Student: How can a nanobody satisfy a site that combines hydrophobic side chains, exposed strand backbone and charges of both signs? The target is a toxin from an Oceanospirillales bacterium.

Target sequence: MPSFKPIRIADPATRDLQAIAEYTASEWGVKQKESYLNLIKQSFKSLSRSGNIGKKRDEIASELYSYSVKKHVVFFRETKKEFLIIRVLHTRMDMEKQF

Starting binder: QVQLVESGGGSVQAGGSLRLSCAASGNTRRIKSMGWFRQAPGKEREGVAALYKILGLTYYADSVKGRFTVSLDNAKNTVYLQMNSLKPEDTALYYCAAVESSYGGSILSPSSYKYWGQGTQVTVSA

Computed backbone of the complex, before any changes:
């Protein structure tokens, strides 16, 4: 049986997710925050289970990949051991300035 | 400072259940991940179950998958380990651990963690 490749969340991505949680709760309430964070969580599980589903983003950094979840883009790298979540950025951000 | 206090350890017969609790106090808002580790005599400390606080994303050692569940009560700053279908090989000193920033490596690796509790003994008899 294939084993899932685990997710590791880098510190900047943790801060991104905390900011998303705070903003969403402030604007839409706790239920909407929980629902939105759950979509992000399920996308991480899908990455872990299904393998690298991302678009290559070499224009930003070598071996960087991304995929979208609603209003956000998840940036990650894949190693032999794990998927490293590097950033979770709003789709309207200038991505090159964030790295 | 983060202080971690474990409770809920004890003796139980094989097939039984125990629930461990770990109350975190101090500067807990910065905690990134929390987990449970165990050490049997003469063995290295090993990861049992852990979670990222921000998403509740959980990971388990293969030896406990399906039997143990880690969970977090954010309001109480308390992480739990529900241990079902206990086996004699689960006998160990169980530690709670936490970290506020990444040191690299697996969420189930002891080297990834900074704060540790004193441990609570779990003994499973045949």
């Amino acid at each position: 049986m294939p084993s899932f490749k685990p997710i590791r969340i880098a510190d900047p991505a943790t801060r991104d997710l905390q900011a998303i949680a705070e903003y969403t709760a402030s604007e839409w309430g706790v239920k909407q925050k929980e629902s939105y964070l759950n979509l992000i969580k399920q996308s991480f599980k899908s990455l872990s289970r299904s393998g690298n589903i991302g678009k290559k983003r070499d224009e930003i950094a070598s071996e960087l990949y991304s995929y979208s979840v609603k209003k956000h883009v998840v940036f990650f790298r894949e190693t032999k051991k794990e998927f490293l979540i590097i950033r979770v950025l709003h789709t309207r951000m200038d991505m090159e300035k964030q790295f | 400072q983060v202080q971690l206090v474990e409770s809920g350890g004890g003796s139980v017969q094989a097939g039984g259940s125990l629930r461990l609790s770990c109350a975190a106090s101090g500067n807990t808002r910065r905690i990134k991940s929390m987990g449970w580790f165990r050490q049997a005599p003469g063995k290295e400390r090993e990861g049992v179950a852990a979670l990222y606080k921000i998403l509740g994303l959980t990971y388990y050692a293969d030896s406990v998958k399906g039997r143990f569940t880690v969970s977090l009560d954010n309001a109480k700053n308390t992480v739990y380990l529900q241990m079902n279908s206990l086996k004699p090989e689960d006998t160990a000193l169980y530690y709670c651990a936490a970290v506020e920033s990444s040191y690299g490596g697996s969420i189930l690796s002891p080297s990834s963690y900074k704060y540790w509790g004193q441990g609570t003994q779990v003994t499973v008899s045949a």

Tutor: All structures and binding effects here are computed, not measured. Numbering is sequential along each chain, with no antibody scheme. Replacements are in the binder, and the residues they contact are the target's. Each step is compared with the parent, the best design so far.

Student: In CDR3, S101 grazes target D11 and G104 grazes R8. How would S101Y with G104N change the interaction?

Tutor: Predicted binding hardly changes, so the parent stays. Y101 reaches T14 and hydrogen-bonds to Q18, while N104 makes no lasting contact. Added contacts need not bring a net gain.

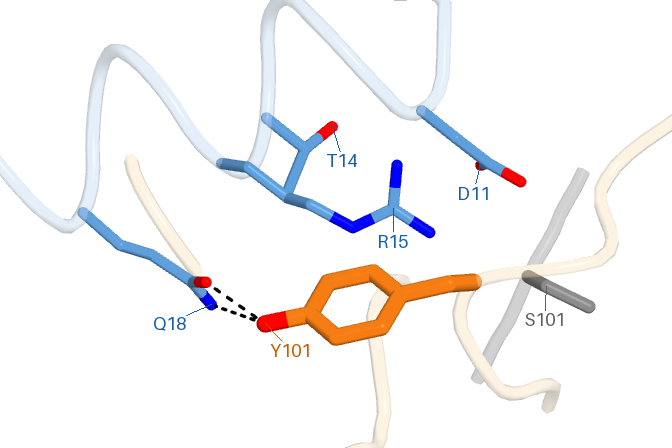
S101Y near target D11, T14, R15 and Q18, with the old side chain gray, the new orange and target residues blue. In every panel, a dashed line is a polar contact in that particular model; only those that persist from model to model count as bonds in the text.

Student: In CDR2, L55 touches L17, L37, K41 and F44; L57 touches I7, K41, F44 and K45. The L55 and G56 backbones hydrogen-bond to K41. Do L55I, G56R and L57I push predicted affinity up or down?

Tutor: Up, in the prediction, making this the parent. I55 adds I9 and I40 but loses its backbone bond, R56 keeps its own, and I57 loses K45. Binder R29 gains a salt bridge with E22. Broader hydrophobic coverage may help, though no replacement is isolated.

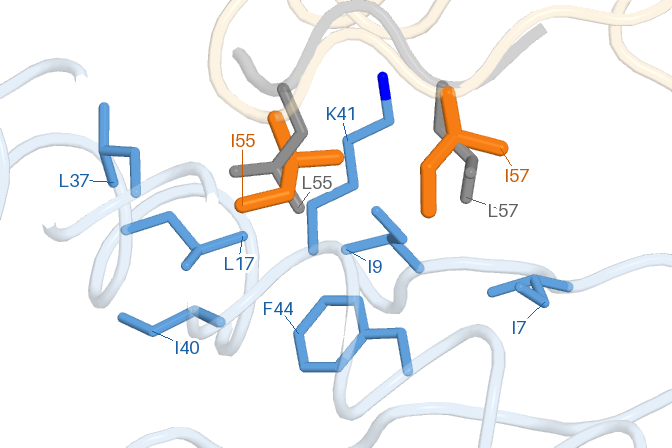
L55I and L57I among target I7, I9, I40 and F44.

Student: I55 now meets I9, L17, L37, I40, K41 and F44, and G104 still grazes R8. Is the I55M, G104S variant predicted to hold more tightly?

Tutor: Seemingly not; its modelled grip loosens greatly. M55 regains the K41 bond but loses I9, S104 has no steady partner, and binder R29's salt bridge disappears. Flexible methionine may fit this patch less well.

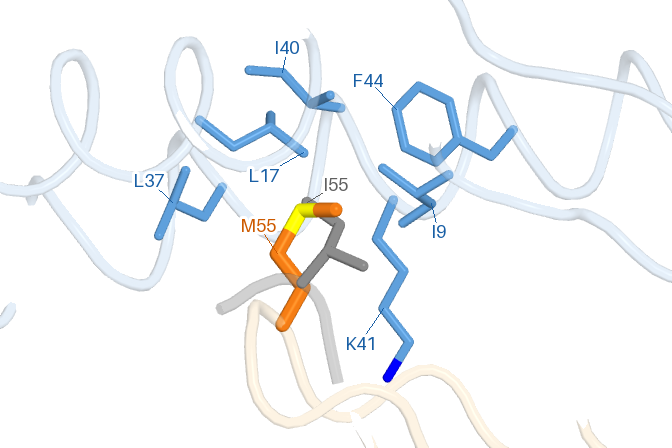
I55M beside target I9, L17, I40 and F44.

Student: Y52 rests against I9 and hydrogen-bonds to I7's backbone. Would Y52F, with I55D in the hydrophobic patch, be expected to bind less well?

Tutor: Yes, far weaker binding is predicted, with no reliable bound arrangement. Burying aspartate's charge is probably costly, and phenylalanine lacks tyrosine's hydrogen-bonding hydroxyl.

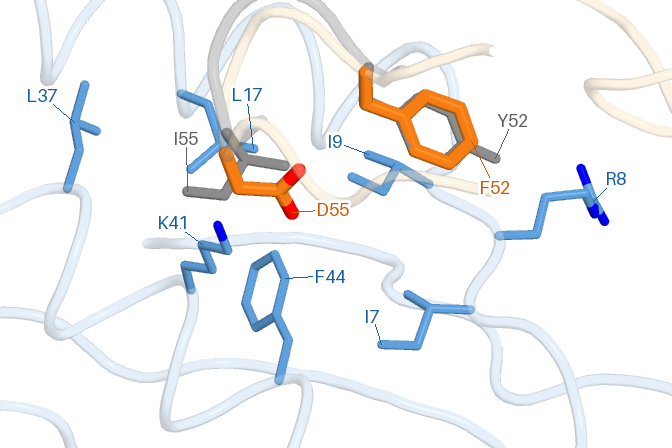
I55D and Y52F laid onto the parent's pose near target I7, I9 and F44.

Student: I54 touches L17 and L37, and S102 grazes D11. Is I54V with S102L deleterious?

Tutor: No, it is predicted to be advantageous and becomes the parent. V54 keeps both contacts and adds Q18, while L102 still only brushes D11. Smaller valine may settle better against the helices, but the contacts explain little.

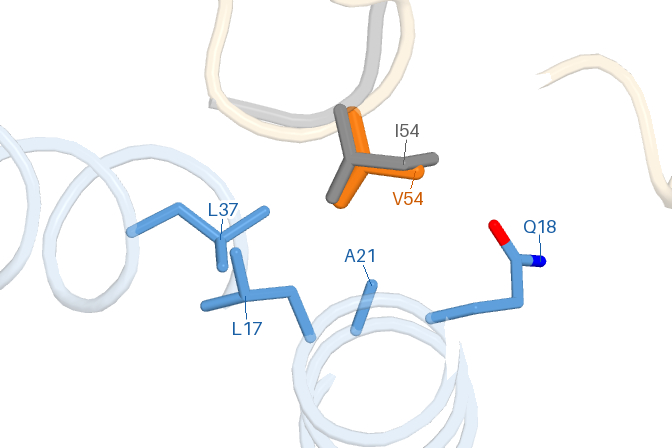
I54V beside target L17, Q18, A21 and L37.

Student: I55 lies against L17, L37, I40, K41 and F44, and L102 brushes D11. How would I55S with L102D change the interaction?

Tutor: It is expected to weaken it greatly, leaving no dependable pose. Serine probably underfills the patch, and aspartate may repel D11.

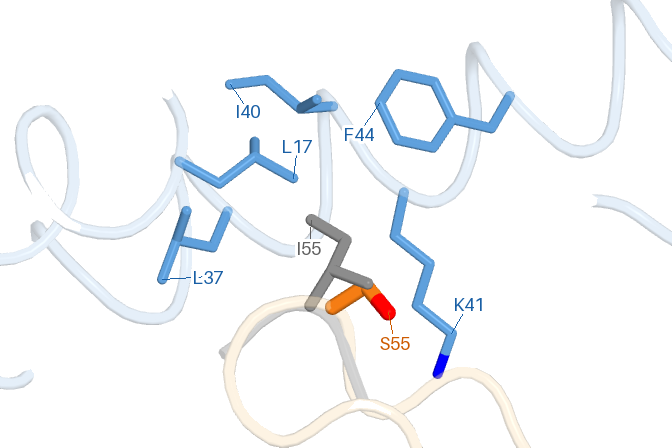
I55S overlaid on the parent's pose near target L17, L37 and F44.

Student: V54 meets L17, Q18 and L37. Does V54G, with L102E beside D11, push modelled affinity up or down?

Tutor: Sharply down, as computed, and the binder's placement is uncertain. Glycine removes a nonpolar side chain and may loosen the loop; glutamate may repel D11.

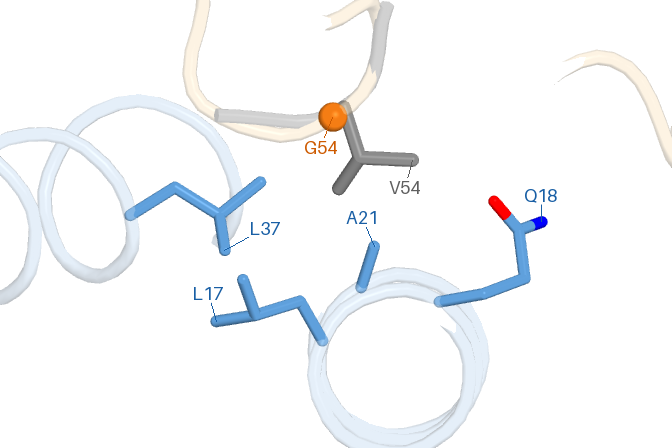
V54G overlaid on the parent's pose near target L17, Q18 and L37.

Student: In CDR1, K32 forms a salt bridge with D11, hydrogen-bonds to I9's backbone and touches T14. Does K32F, with I55Y in the patch, tighten the modelled hold?

Tutor: Seemingly not; the predicted hold is far looser, without a trustworthy pose. Phenylalanine cannot supply lysine's polar bonds, and tyrosine may crowd the patch.

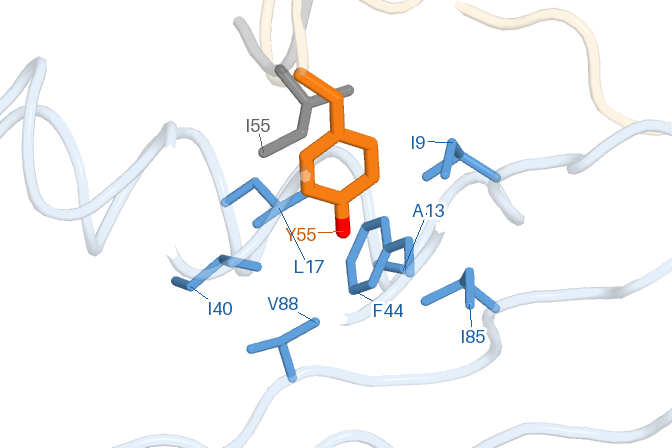
I55Y laid onto the parent's pose near target I9, L17, I40 and F44.

Student: Y52 now hydrogen-bonds to I9's backbone, R56's backbone bonds to K41, and S101 grazes D11. Would the Y52D, R56Q, S101Y variant be expected to bind less well?

Tutor: Yes, much weaker binding is predicted, with no clear arrangement. Losing the ring against I9 is a plausible cause, though the replacements cannot be separated.

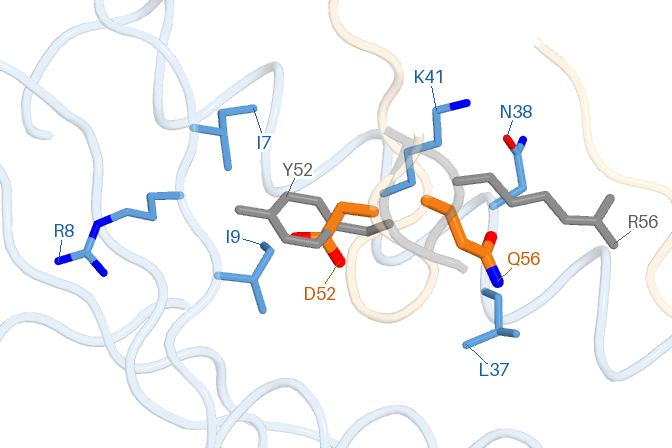
Y52D and R56Q overlaid on the parent's pose near target I9 and K41.

Student: Y59 hydrogen-bonds to I7's backbone, Y103 skims D11, and R56 has its K41 bond. Are R56H, Y59D and Y103I deleterious?

Tutor: Yes, predicted binding falls. H56 only brushes K41, D59 merely grazes P6, and I103 has no stable contact. The lost hydrogen bonds may be responsible.

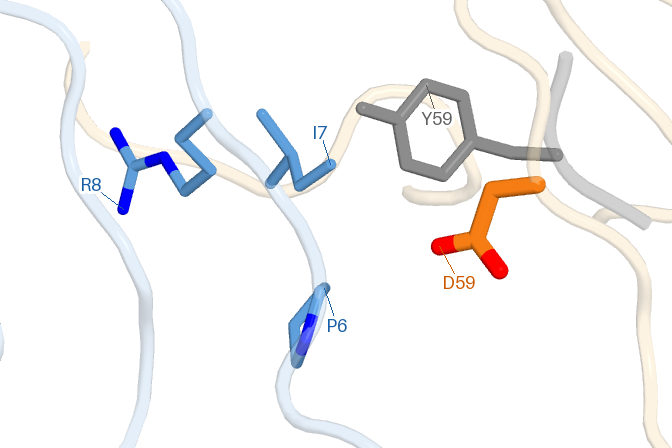
Y59D beside target P6, I7 and R8.

Student: With Y52 against I9 and Y103 skimming D11, how would Y52W and Y103V change the interaction?

Tutor: They would weaken it greatly in the model, which leaves the contacts uncertain. Tryptophan may be too bulky to reproduce tyrosine's fit along the strand.

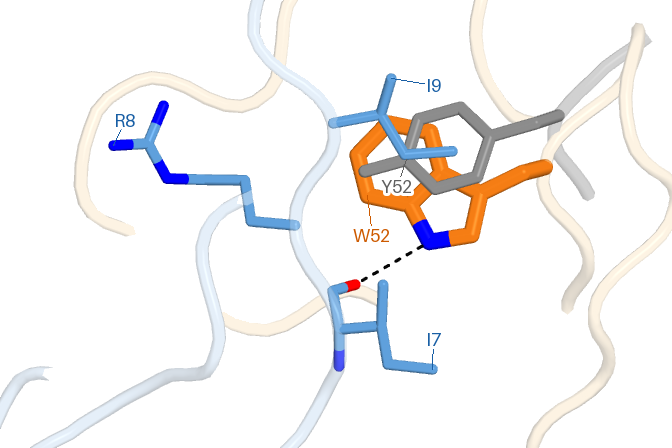
Y52W beside target I7, R8 and I9.

Student: Do Y52R, at that same I9 contact, and G104E, where glycine grazes R8, move computed affinity up or down?

Tutor: Far down, by prediction, with no settled pose. Arginine may be a poor substitute for the ring, particularly near positively charged R8.

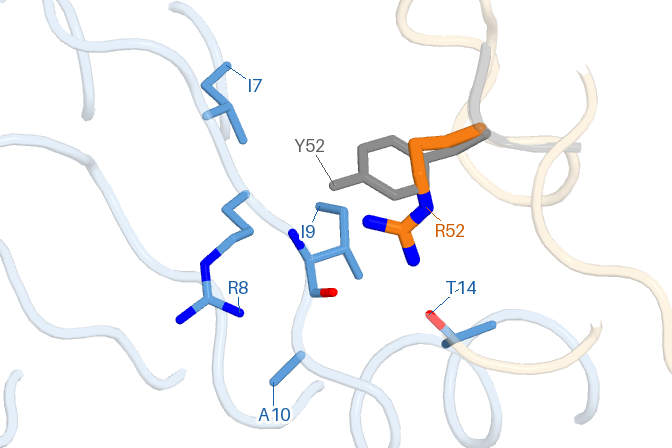
Y52R laid onto the parent's pose near target I7, R8 and I9.

Student: K32 pairs with D11, I55 occupies the patch, and G104 borders R8. Is the K32Y, I55T, G104Y variant predicted to grip more tightly?

Tutor: Seemingly not; its computed grip is much weaker and its placement unreliable. Removing lysine's charge and putting a hydroxyl in the patch could both hurt.

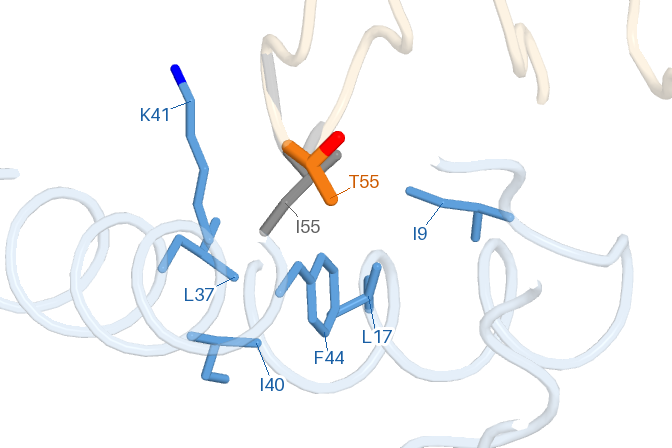
I55T among target L17, L37, I40 and F44.

Student: I57 touches I7, K41 and F44, sharing the latter two with I55. Would I55L with I57F be expected to bind less well?

Tutor: No, better binding is predicted, and this becomes the parent. F57 keeps those contacts and reaches K45. L55 gives up I40 and regains its K41 bond, while R56 loses its own. Binder R30 and I31 gain backbone bonds to Q18, and K32 hydrogen-bonds to T14. The ring may cover the nonpolar surface more fully, but the gain belongs to the pair.

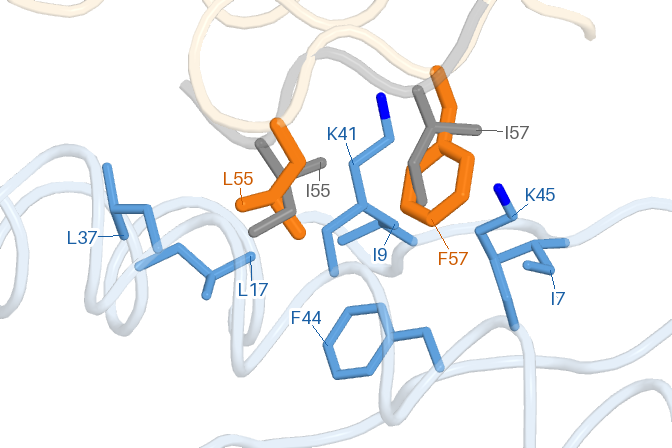
I55L and I57F among target I7, K41, F44 and K45.

Student: K32 engages I9, D11 and T14, T58 has no steady contact, and E100's backbone bonds to R15. Are K32F, T58P and E100Y deleterious?

Tutor: Yes, severely so in the prediction. F32 retains only nonpolar contact with T14, neither P58 nor Y100 steadily engages the target, and the backbone bonds to Q18 vanish. Losing lysine's bonds probably matters, and proline may distort CDR2.

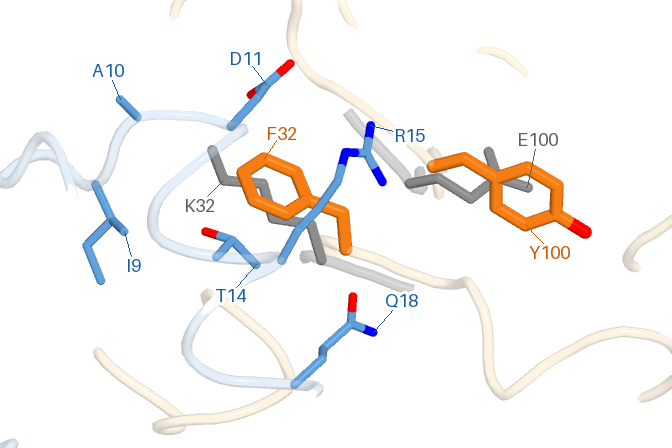
K32F and E100Y near target I9, D11, T14 and R15.

Student: How would K32R, at the D11 salt bridge, and F57G, against I7, K41, F44 and K45, change the interaction?

Tutor: It is expected to weaken greatly, with no credible pose. Removing the ring probably uncovers hydrophobic surface, so whether arginine alone could replace lysine is unresolved.

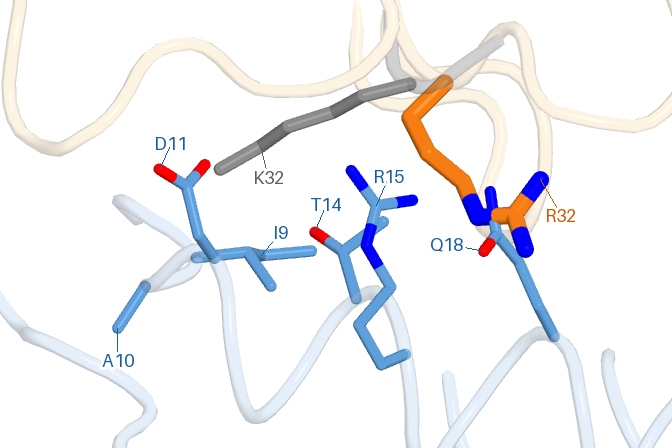
K32R overlaid on the parent's pose near target I9, D11 and T14.

Student: R30's backbone bonds to R15 and Q18, and L55 meets L17, L37, K41 and F44. Do R30Y and L55E push predicted affinity up or down?

Tutor: Steeply down, as modelled, with no reliable arrangement. Placing a charge in the hydrophobic patch is the likelier problem, although R30Y may contribute.

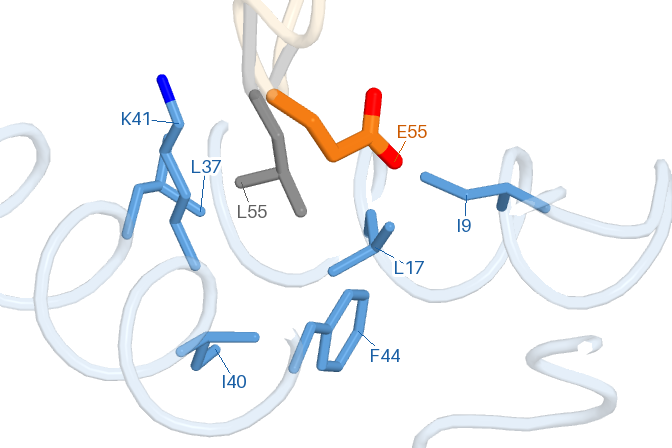
L55E laid onto the parent's pose near target L17, L37, K41 and F44.

Student: Which design is best overall?

Tutor: The one carrying I54V, G56R, L57F and S102L, with leucine restored at 55. It is predicted to bind far better than the start, through a confidently modelled interface.

Its sequence: QVQLVESGGGSVQAGGSLRLSCAASGNTRRIKSMGWFRQAPGKEREGVAALYKVLRFTYYADSVKGRFTVSLDNAKNTVYLQMNSLKPEDTALYYCAAVESLYGGSILSPSSYKYWGQGTQVTVSA

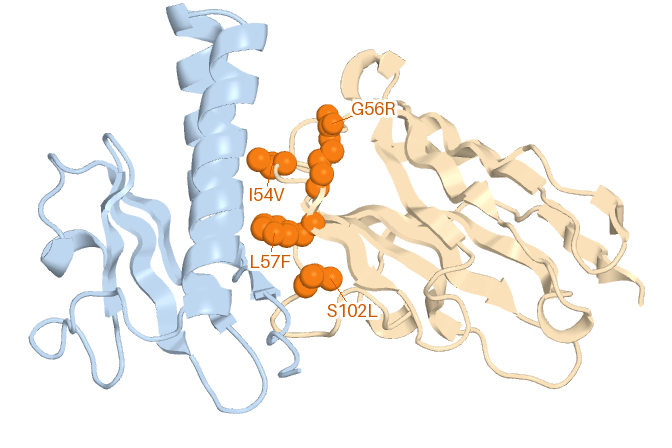
The whole final complex, with the target pale blue, the binder pale orange and side chains that differ from the start as orange spheres.

Student: What does this target want from a binder?

Tutor: The predictions favor nonpolar CDR2 side chains over the surface formed by target I7, L17, L37 and F44: valine at 54, leucine or isoleucine at 55, and phenylalanine at 57, seen alongside L55. They favor keeping binder Y52 and Y59 to hydrogen-bond to the target strand, and K32 to link I9, D11 and T14. Around these, binder R29 pairs with E22, and the CDR1 and CDR3 backbones bond to D11, R15 and Q18.

Since replacements come in groups, individual preferences are inferences. Still, the predictions favor avoiding polar, charged or oversized residues and methionine at 55, glycine at 54 or 57, aromatics at 32, acids at 102 near target D11, and the loss of tyrosine at 52 or 59.